Side-chain changes in a minibinder directed at an Emticicia DUF4890 protein

The surface covered by the binder was largely helical and rich in arginine, with methionine and leucine side chains lying among the positive charges. It belonged to a DUF4890 domain-containing protein from Emticicia, of which the sequence used may represent a single domain.

Target sequence: MKKILLVCTLVGGLISGAFAQNDKATRGERTERTPEQRAELRTKRMQESLALSNDQYQKILAINLDQEKKREEARKEQKEKMAANREQLKANRAAIIKSYESVLTPEQMNKLHEDTKKRREEMRDKMRGRKK

Starting binder, 74 residues: SRTLREFVADKLNEFGDEPYVDADYMSDDEAMDRAMDLFFSLNESDYPEEGDAAEDLLALIVANGYEELAEVYL

This is the structural model for those sequences.
Amino acid sequence: MKKILLVCTLVGGLISGAFAQNDKATRGERTERTPEQRAELRTKRMQESLALSNDQYQKILAINLDQEKKREEARKEQKEKMAANREQLKANRAAIIKSYESVLTPEQMNKLHEDTKKRREEMRDKMRGRKK
Amino acid sequence: SRTLREFVADKLNEFGDEPYVDADYMSDDEAMDRAMDLFFSLNESDYPEEGDAAEDLLALIVANGYEELAEVYL
Repeated sequence: MKKILLVCTLVGGLISGAFAQNDKATRGERTERTPEQRAELRTKRMQESLALSNDQYQKILAINLDQEKKREEARKEQKEKMAANREQLKANRAAIIKSYESVLTPEQMNKLHEDTKKRREEMRDKMRGRKK
Repeated sequence: SRTLREFVADKLNEFGDEPYVDADYMSDDEAMDRAMDLFFSLNESDYPEEGDAAEDLLALIVANGYEELAEVYL
């Protein structure tokens, strides 16, 4: 059973991360970091881990900033590819549902929906109970 | 792989509870565990950005050997 989602080779070619500043903020209100902010955060973590001197800090910050700027374009391209993939998956799911509706009664469709919800809840509980 | 860890760190920084996550300080196994946790936290969210992130995380998780989720969520 090969999944259309598995053709997302985009995952294997992905780029480094963005940083959300709103770890305790209201959901749905996220702020993206600039390359400068990402470089500073990475350099501060390096400073704490490696006990960087002030001179080392400035030199590492410059290196990290250069890298973050180079990654910016790749991140934009990856976001576009991911959005296109999501739109395709949405269309596929809608087509499958429409196909099912052409065969199943409304009652059977409702039971399918409820069975799917139950299986998802069971999967969530199974994975959360594994704790690592 | 670094690509896996960078992707997961990105999502954790955008949608997680931690102030800063650096891919260089996670193992691949740790990244997968945290991706899974974040997926379940964001899945079925009413916020479009979180829903999109959940779908991206699901794709990553399935691609990395957790195909049983595809049978349930796809």

All structures and effects on binding described here were computed, and none was tested by experiment. Each variant was built on the best design so far, the incumbent, and ranked against it.

(1) With F7I and A59L, the binder was predicted to bind far more avidly, and this variant became the incumbent. In the binder's first helix, Phe7 had rested on target Leu14 and Met82, whereas Ile7 met Gln78. In its third helix, Ala59 had only grazed target Cys8, whereas Leu59 lay against Asn85 and Leu89. The larger aliphatic group plausibly improved packing, but the binder also shifted, and neither change could be credited alone.

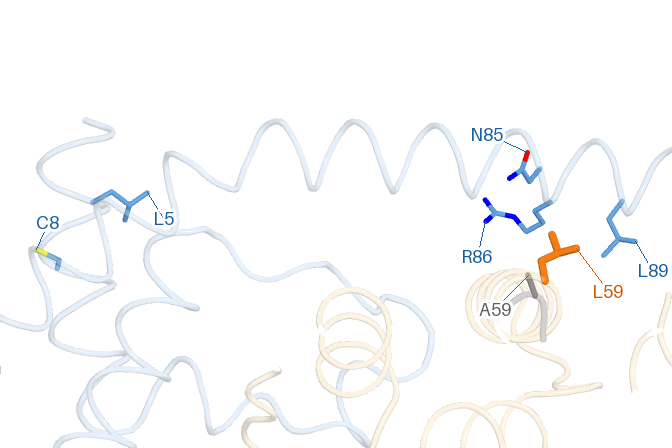
A59L beside target Asn85, Arg86 and Leu89, with the old side chain gray, the new one orange and target residues blue. Dashes in these pictures mark polar contacts in a single prediction; some don't hold up in repeat predictions, and the text doesn't count them.

(2) Once E14V was introduced, the modelled binder held the target more tightly, and the change was carried forward. This first-helix position gave up a salt bridge to target Lys79, kept its backbone hydrogen bond to Arg30, and gained packing against Arg30 and Glu32. Valine may have suited the aliphatic stems of those residues while removing a negative charge near target Glu32.

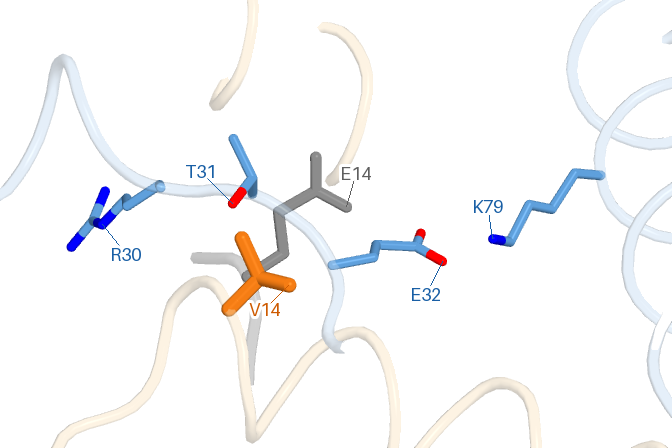
E14V with target Arg30, Glu32 and Lys79.

(3) The R2M variant's predicted engagement with the target remained about steady, so the incumbent stood. Arg2, in the binder's opening loop, had no stable partner, while Met2 settled against target Ala74, Arg75 and Gln78. The added contacts did not explain the unchanged ranking.

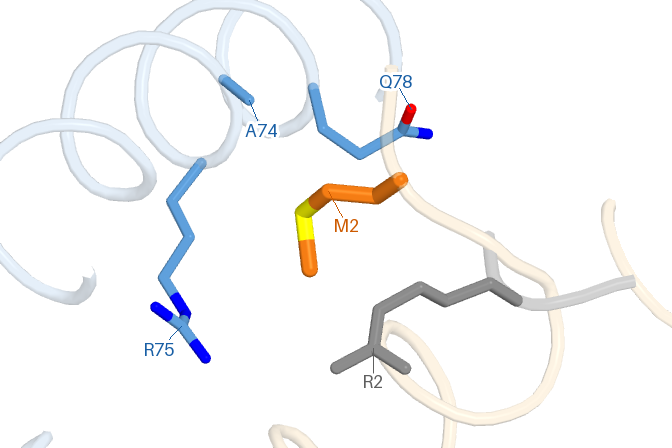
R2M near target Ala74, Arg75 and Gln78, with the old binder laid onto the new pose.

(4) Y25D yielded a binder computed to be roughly equivalent to the incumbent and was set aside. The binder's loop tyrosine had leaned on target Arg45, and aspartate formed a salt bridge with the same residue. One way of engaging arginine apparently replaced another of similar worth.

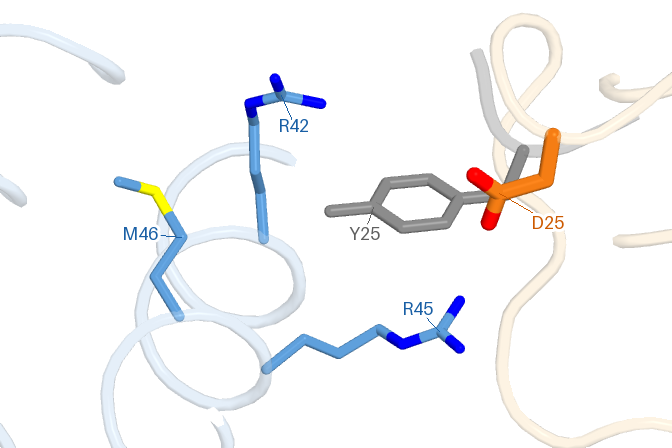
Y25D with target Arg42, Arg45 and Met46.

(5) With Y25D, Y47N and V72D, the binder was expected to bind far less avidly. In the incumbent, loop residues Tyr25 and Tyr47 had contacted target Arg45 and Arg27 respectively, and fourth-helix Val72 had nestled among target Arg119, Arg120 and Met123. The variant could not be placed reliably, leaving its contacts unknown. Since Y25D alone had been tolerated, suspicion fell on the other two changes.

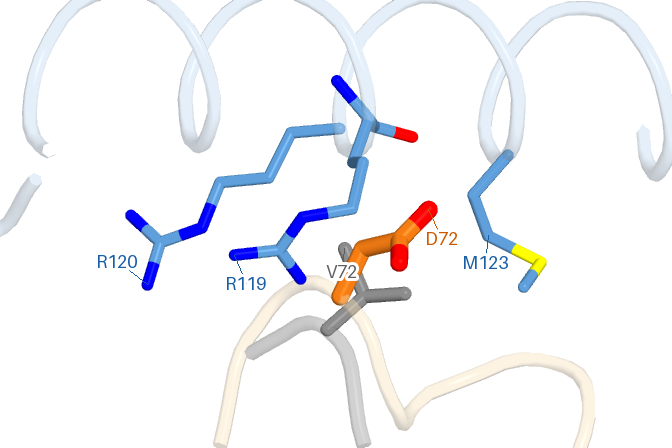
V72D near target Arg119, Arg120 and Met123, with the variant laid onto the earlier design's pose.

(6) Once R2M, Y25D and M36I were combined, predicted binding tightened, and all three entered the incumbent. Binder Met2 again covered target Ala74, Arg75 and Gln78, and binder Asp25 paired with target Arg45. In the second helix, Ile36 pressed against target Arg130, which Met36 had scarcely reached, while binder Asp33 and Asp37 gained polar contacts with that arginine. The first two changes had been neutral singly, suggesting either a contribution from M36I or an effect of the combination.

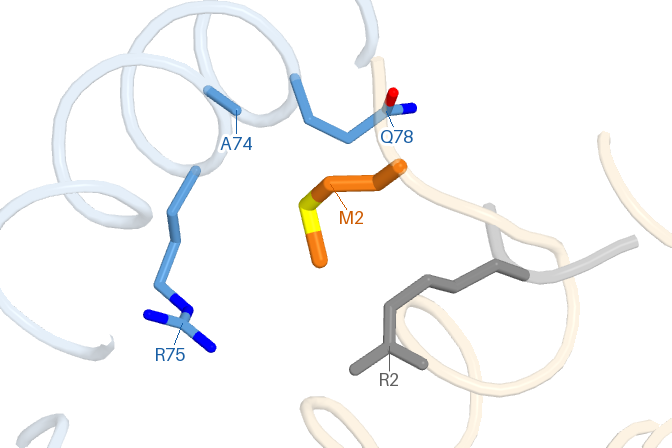
R2M beside target Ala74, Arg75 and Gln78, with the old binder superimposed on the new pose.

(7) For the variant carrying K11L, F15D and D52E, modelled engagement faded sharply. In a shifted pose, binder position 11 left target Met82 for Val11, and Asp15 retained little of the contact that Phe15 had made with target Arg30. In the third helix, Glu52 kept the salt bridge to target Arg86 but lost that to Lys90. Disrupted packing along the first helix was one plausible cause, although the changes were not separated.

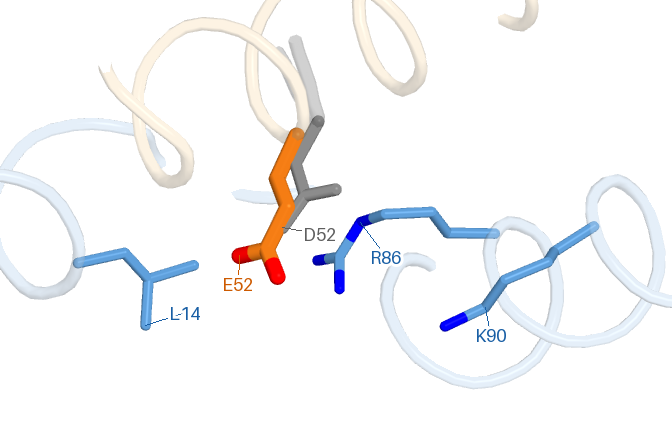
D52E with target Leu14, Arg86 and Lys90.

(8) D10E and V72A, applied to the incumbent, yielded a looser binder in the prediction. First-helix Glu10 preserved the salt bridge to target Arg75 but approached the like charge of Glu32. Binder Ala72 kept the backbone hydrogen bond to target Arg120 and the contact with Met123, yet lost valine's packing against Arg119 and Arg120. Either repulsion or the smaller side chain could have been responsible.

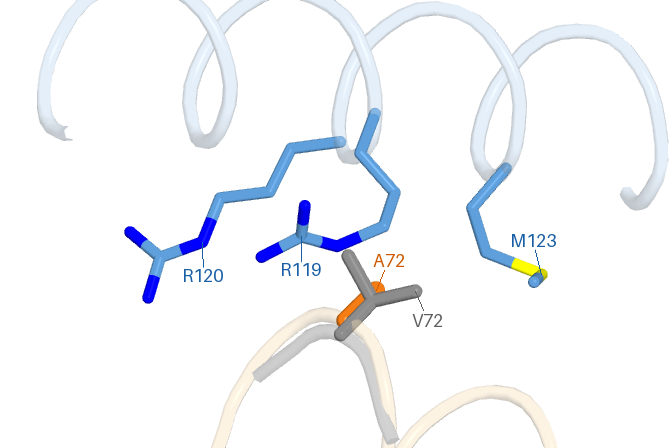
V72A with target Arg119, Arg120 and Met123.

(9) With E6W, E49Q and V72D, the binder was predicted to hold the target far less avidly. Binder Trp6 lay against target Arg71, and binder Gln49 hydrogen-bonded to the backbone of target Gly28, both replacing marginal contacts. Binder Asp72 formed a salt bridge with target Arg120 but relinquished Arg119 and Met123, and the binder moved, losing its Met2 contacts. The new charge pair may have been a poor substitute for valine's nonpolar fit, though that change was not isolated.

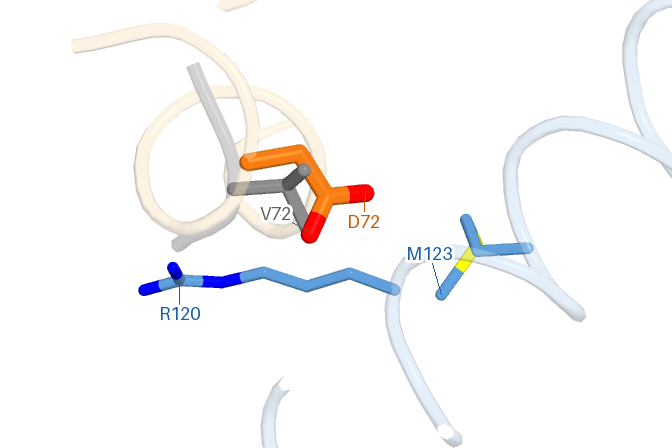
V72D near target Arg120 and Met123, with the old binder laid onto the new pose.

(10) Once E6K and D22Q were made, the modelled binder bound much more loosely. Loop residue Asp22 had bridged target Arg42 and Arg45, and binder Glu6 had brushed target Arg71. Neither replacement found a lasting partner, and the pose shifted. Both changes made the binder less negative, which probably suited this basic surface poorly.

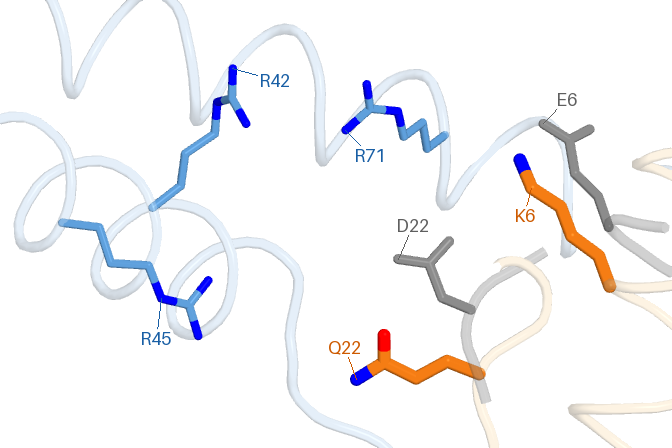
D22Q and E6K with target Arg42, Arg45 and Arg71.

(11) The D10W variant's computed engagement stayed essentially level, and the incumbent was retained. Binder Asp10 had formed a salt bridge with target Arg75. Tryptophan instead spread across target Glu32, Arg75, Gln78, Lys79 and Met82, hydrogen-bonding to Glu32. Broad packing seemingly compensated for the lost charge pair without surpassing it.

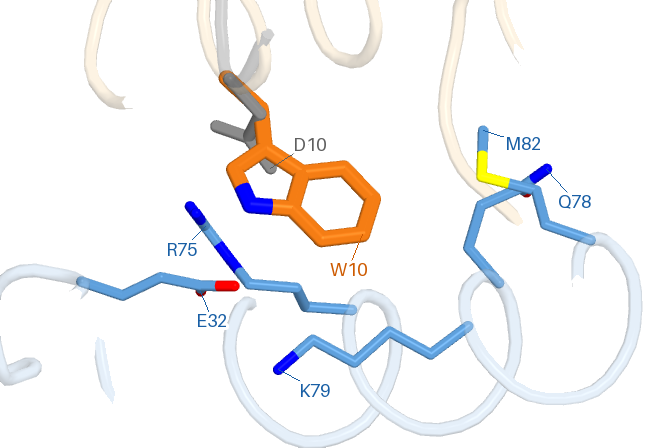
D10W among target Glu32, Arg75, Gln78, Lys79 and Met82.

(12) F40E and L74A together yielded a binder expected to be far looser. Second-helix Phe40 had covered target Arg124 and Met127, whereas glutamate lost the methionine contact and gained a salt bridge to Arg128. Shortening the binder's terminal Leu74 removed its contact with target Leu89, and the second helix also lost interactions with target Arg130. An added charge pair apparently could not offset these losses.

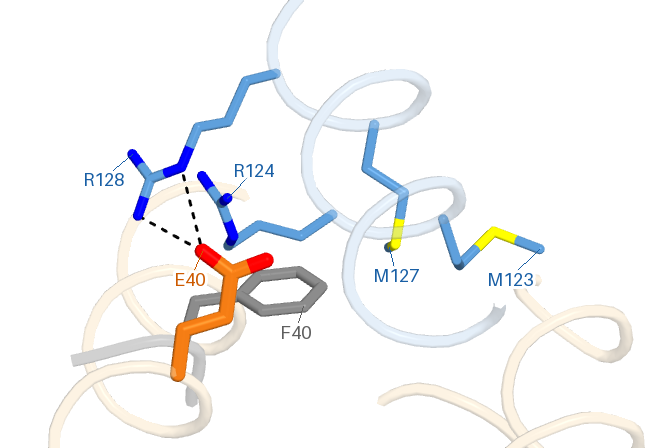
F40E with target Arg124, Met127 and Arg128.

(13) With I7H and Y73A, predicted binding was far less avid. Binder His7 still touched target Gln78, as isoleucine had. In the fourth helix, Ala73 retained a backbone hydrogen bond to target Arg93 but lost tyrosine's packing against Arg120 and Met123, along with its hydrogen bond to the Arg120 backbone. The pose also moved. Removal of the ring offered the more visible explanation, although histidine may have contributed.

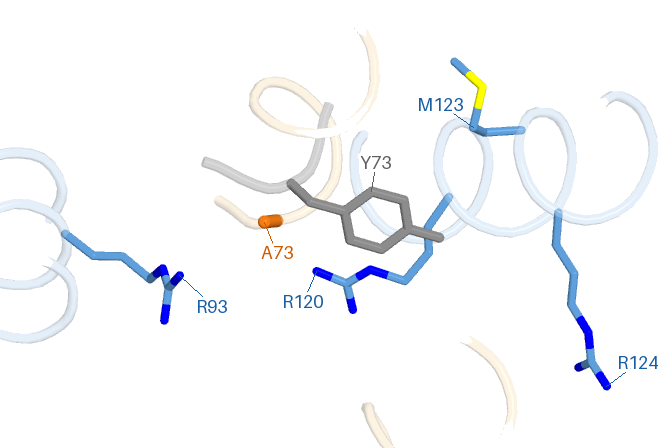
Y73A with target Arg93, Arg120 and Met123.

(14) Once N13R and L74F were introduced, the binder bound more loosely in the model. First-helix Asn13 had hydrogen-bonded to target Arg33, while the arginine replacing it sat near the positive charge of target Arg75. Binder Phe74 maintained leucine's contact with target Leu89. Repulsion was a reasonable inference, but packing was also lost at binder Phe15, Tyr20 and Glu55, and either change might have caused that.

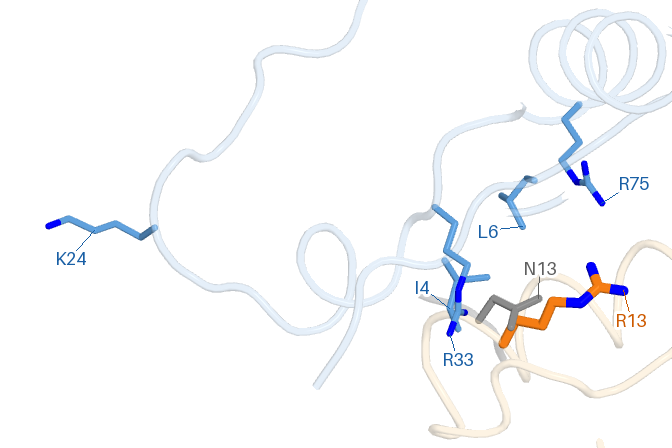
N13R with target Lys24, Arg33 and Arg75.

(15) For the variant with D37Y and L59W, predicted engagement weakened. Binder Asp37 had paired with target Arg130 and Lys131, whereas tyrosine made no persistent contact. Binder Trp59 still met target Asn85 but, despite its size, no longer met Leu89. Lost charge pairing and a poorer fit were both possible causes.

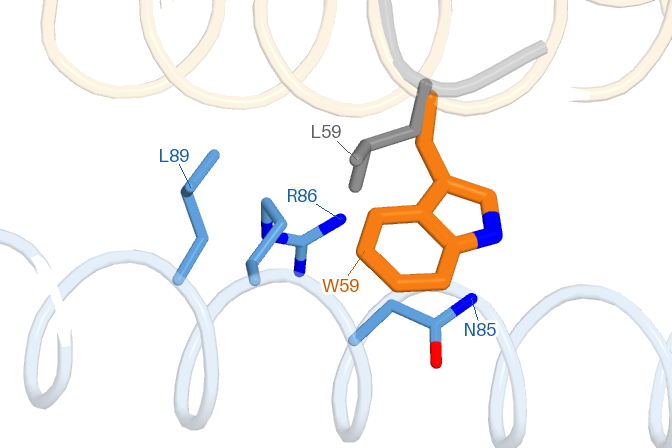
L59W with target Asn85, Arg86 and Leu89.

(16) I7Q, applied alone, yielded a binder computed to be looser. Binder Gln7 stayed against target Gln78 and added a hydrogen bond to it, but binder Phe15 and Glu50 lost interactions with target Arg30, and binder Glu55 lost its contact with target Leu89. The local contacts did not explain the decline. Isoleucine may have helped to seat the first helix in a way that glutamine could not.

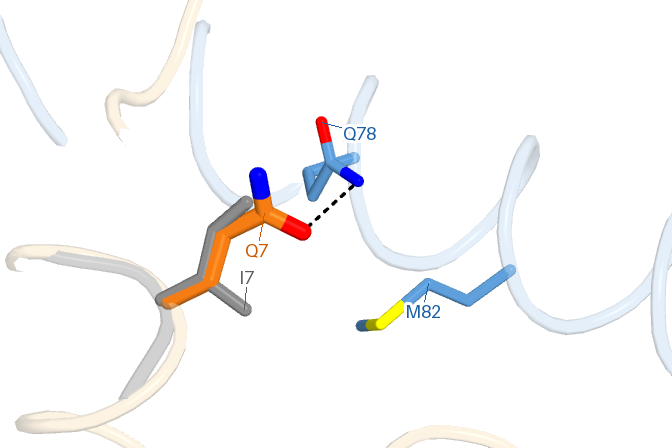
I7Q with target Gln78 and Met82.

The best design overall was variant 6, carrying R2M, F7I, E14V, Y25D, M36I and A59L. It ranked far above the start in predicted binding, and its interface was modelled with confidence.

Final binder sequence: SMTLREIVADKLNVFGDEPYVDADDMSDDEAMDRAIDLFFSLNESDYPEEGDAAEDLLLLIVANGYEELAEVYL

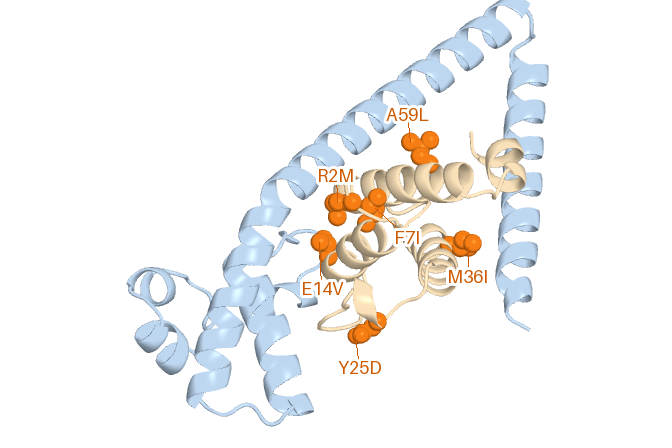
The whole final complex, with the target pale blue, the binder pale orange and side chains that differ from the start shown as orange spheres.

Taken together, the predictions favored an acidic binder that preserved its nonpolar contacts. Binder Asp22, Asp24 and Asp25 faced target Arg42 and Arg45, binder Asp33 and Asp37 faced target Arg130 and Lys131, and the third helix's carboxylates met target Arg27, Arg30, Arg86, Lys90 and Arg93. Among these charges, the preferred design placed aliphatic side chains at binder positions 7, 14, 36, 59, 72 and 74, and aromatic rings at 15, 40 and 73. Only the preferences for Ile7 and Val14 rested on single changes, the others being inferred from combinations and contacts. Positions 2, 10 and 25 tolerated quite different chemistry.

The predictions disfavored variants that removed the paired carboxylates at binder positions 22 or 37, brought positive charge toward the target's arginines, or replaced the packing residues at 40, 72 and 73 with small or acidic ones. Despite its basic character, this surface was best matched in the models when its methionines, leucines and arginine stems kept nonpolar partners.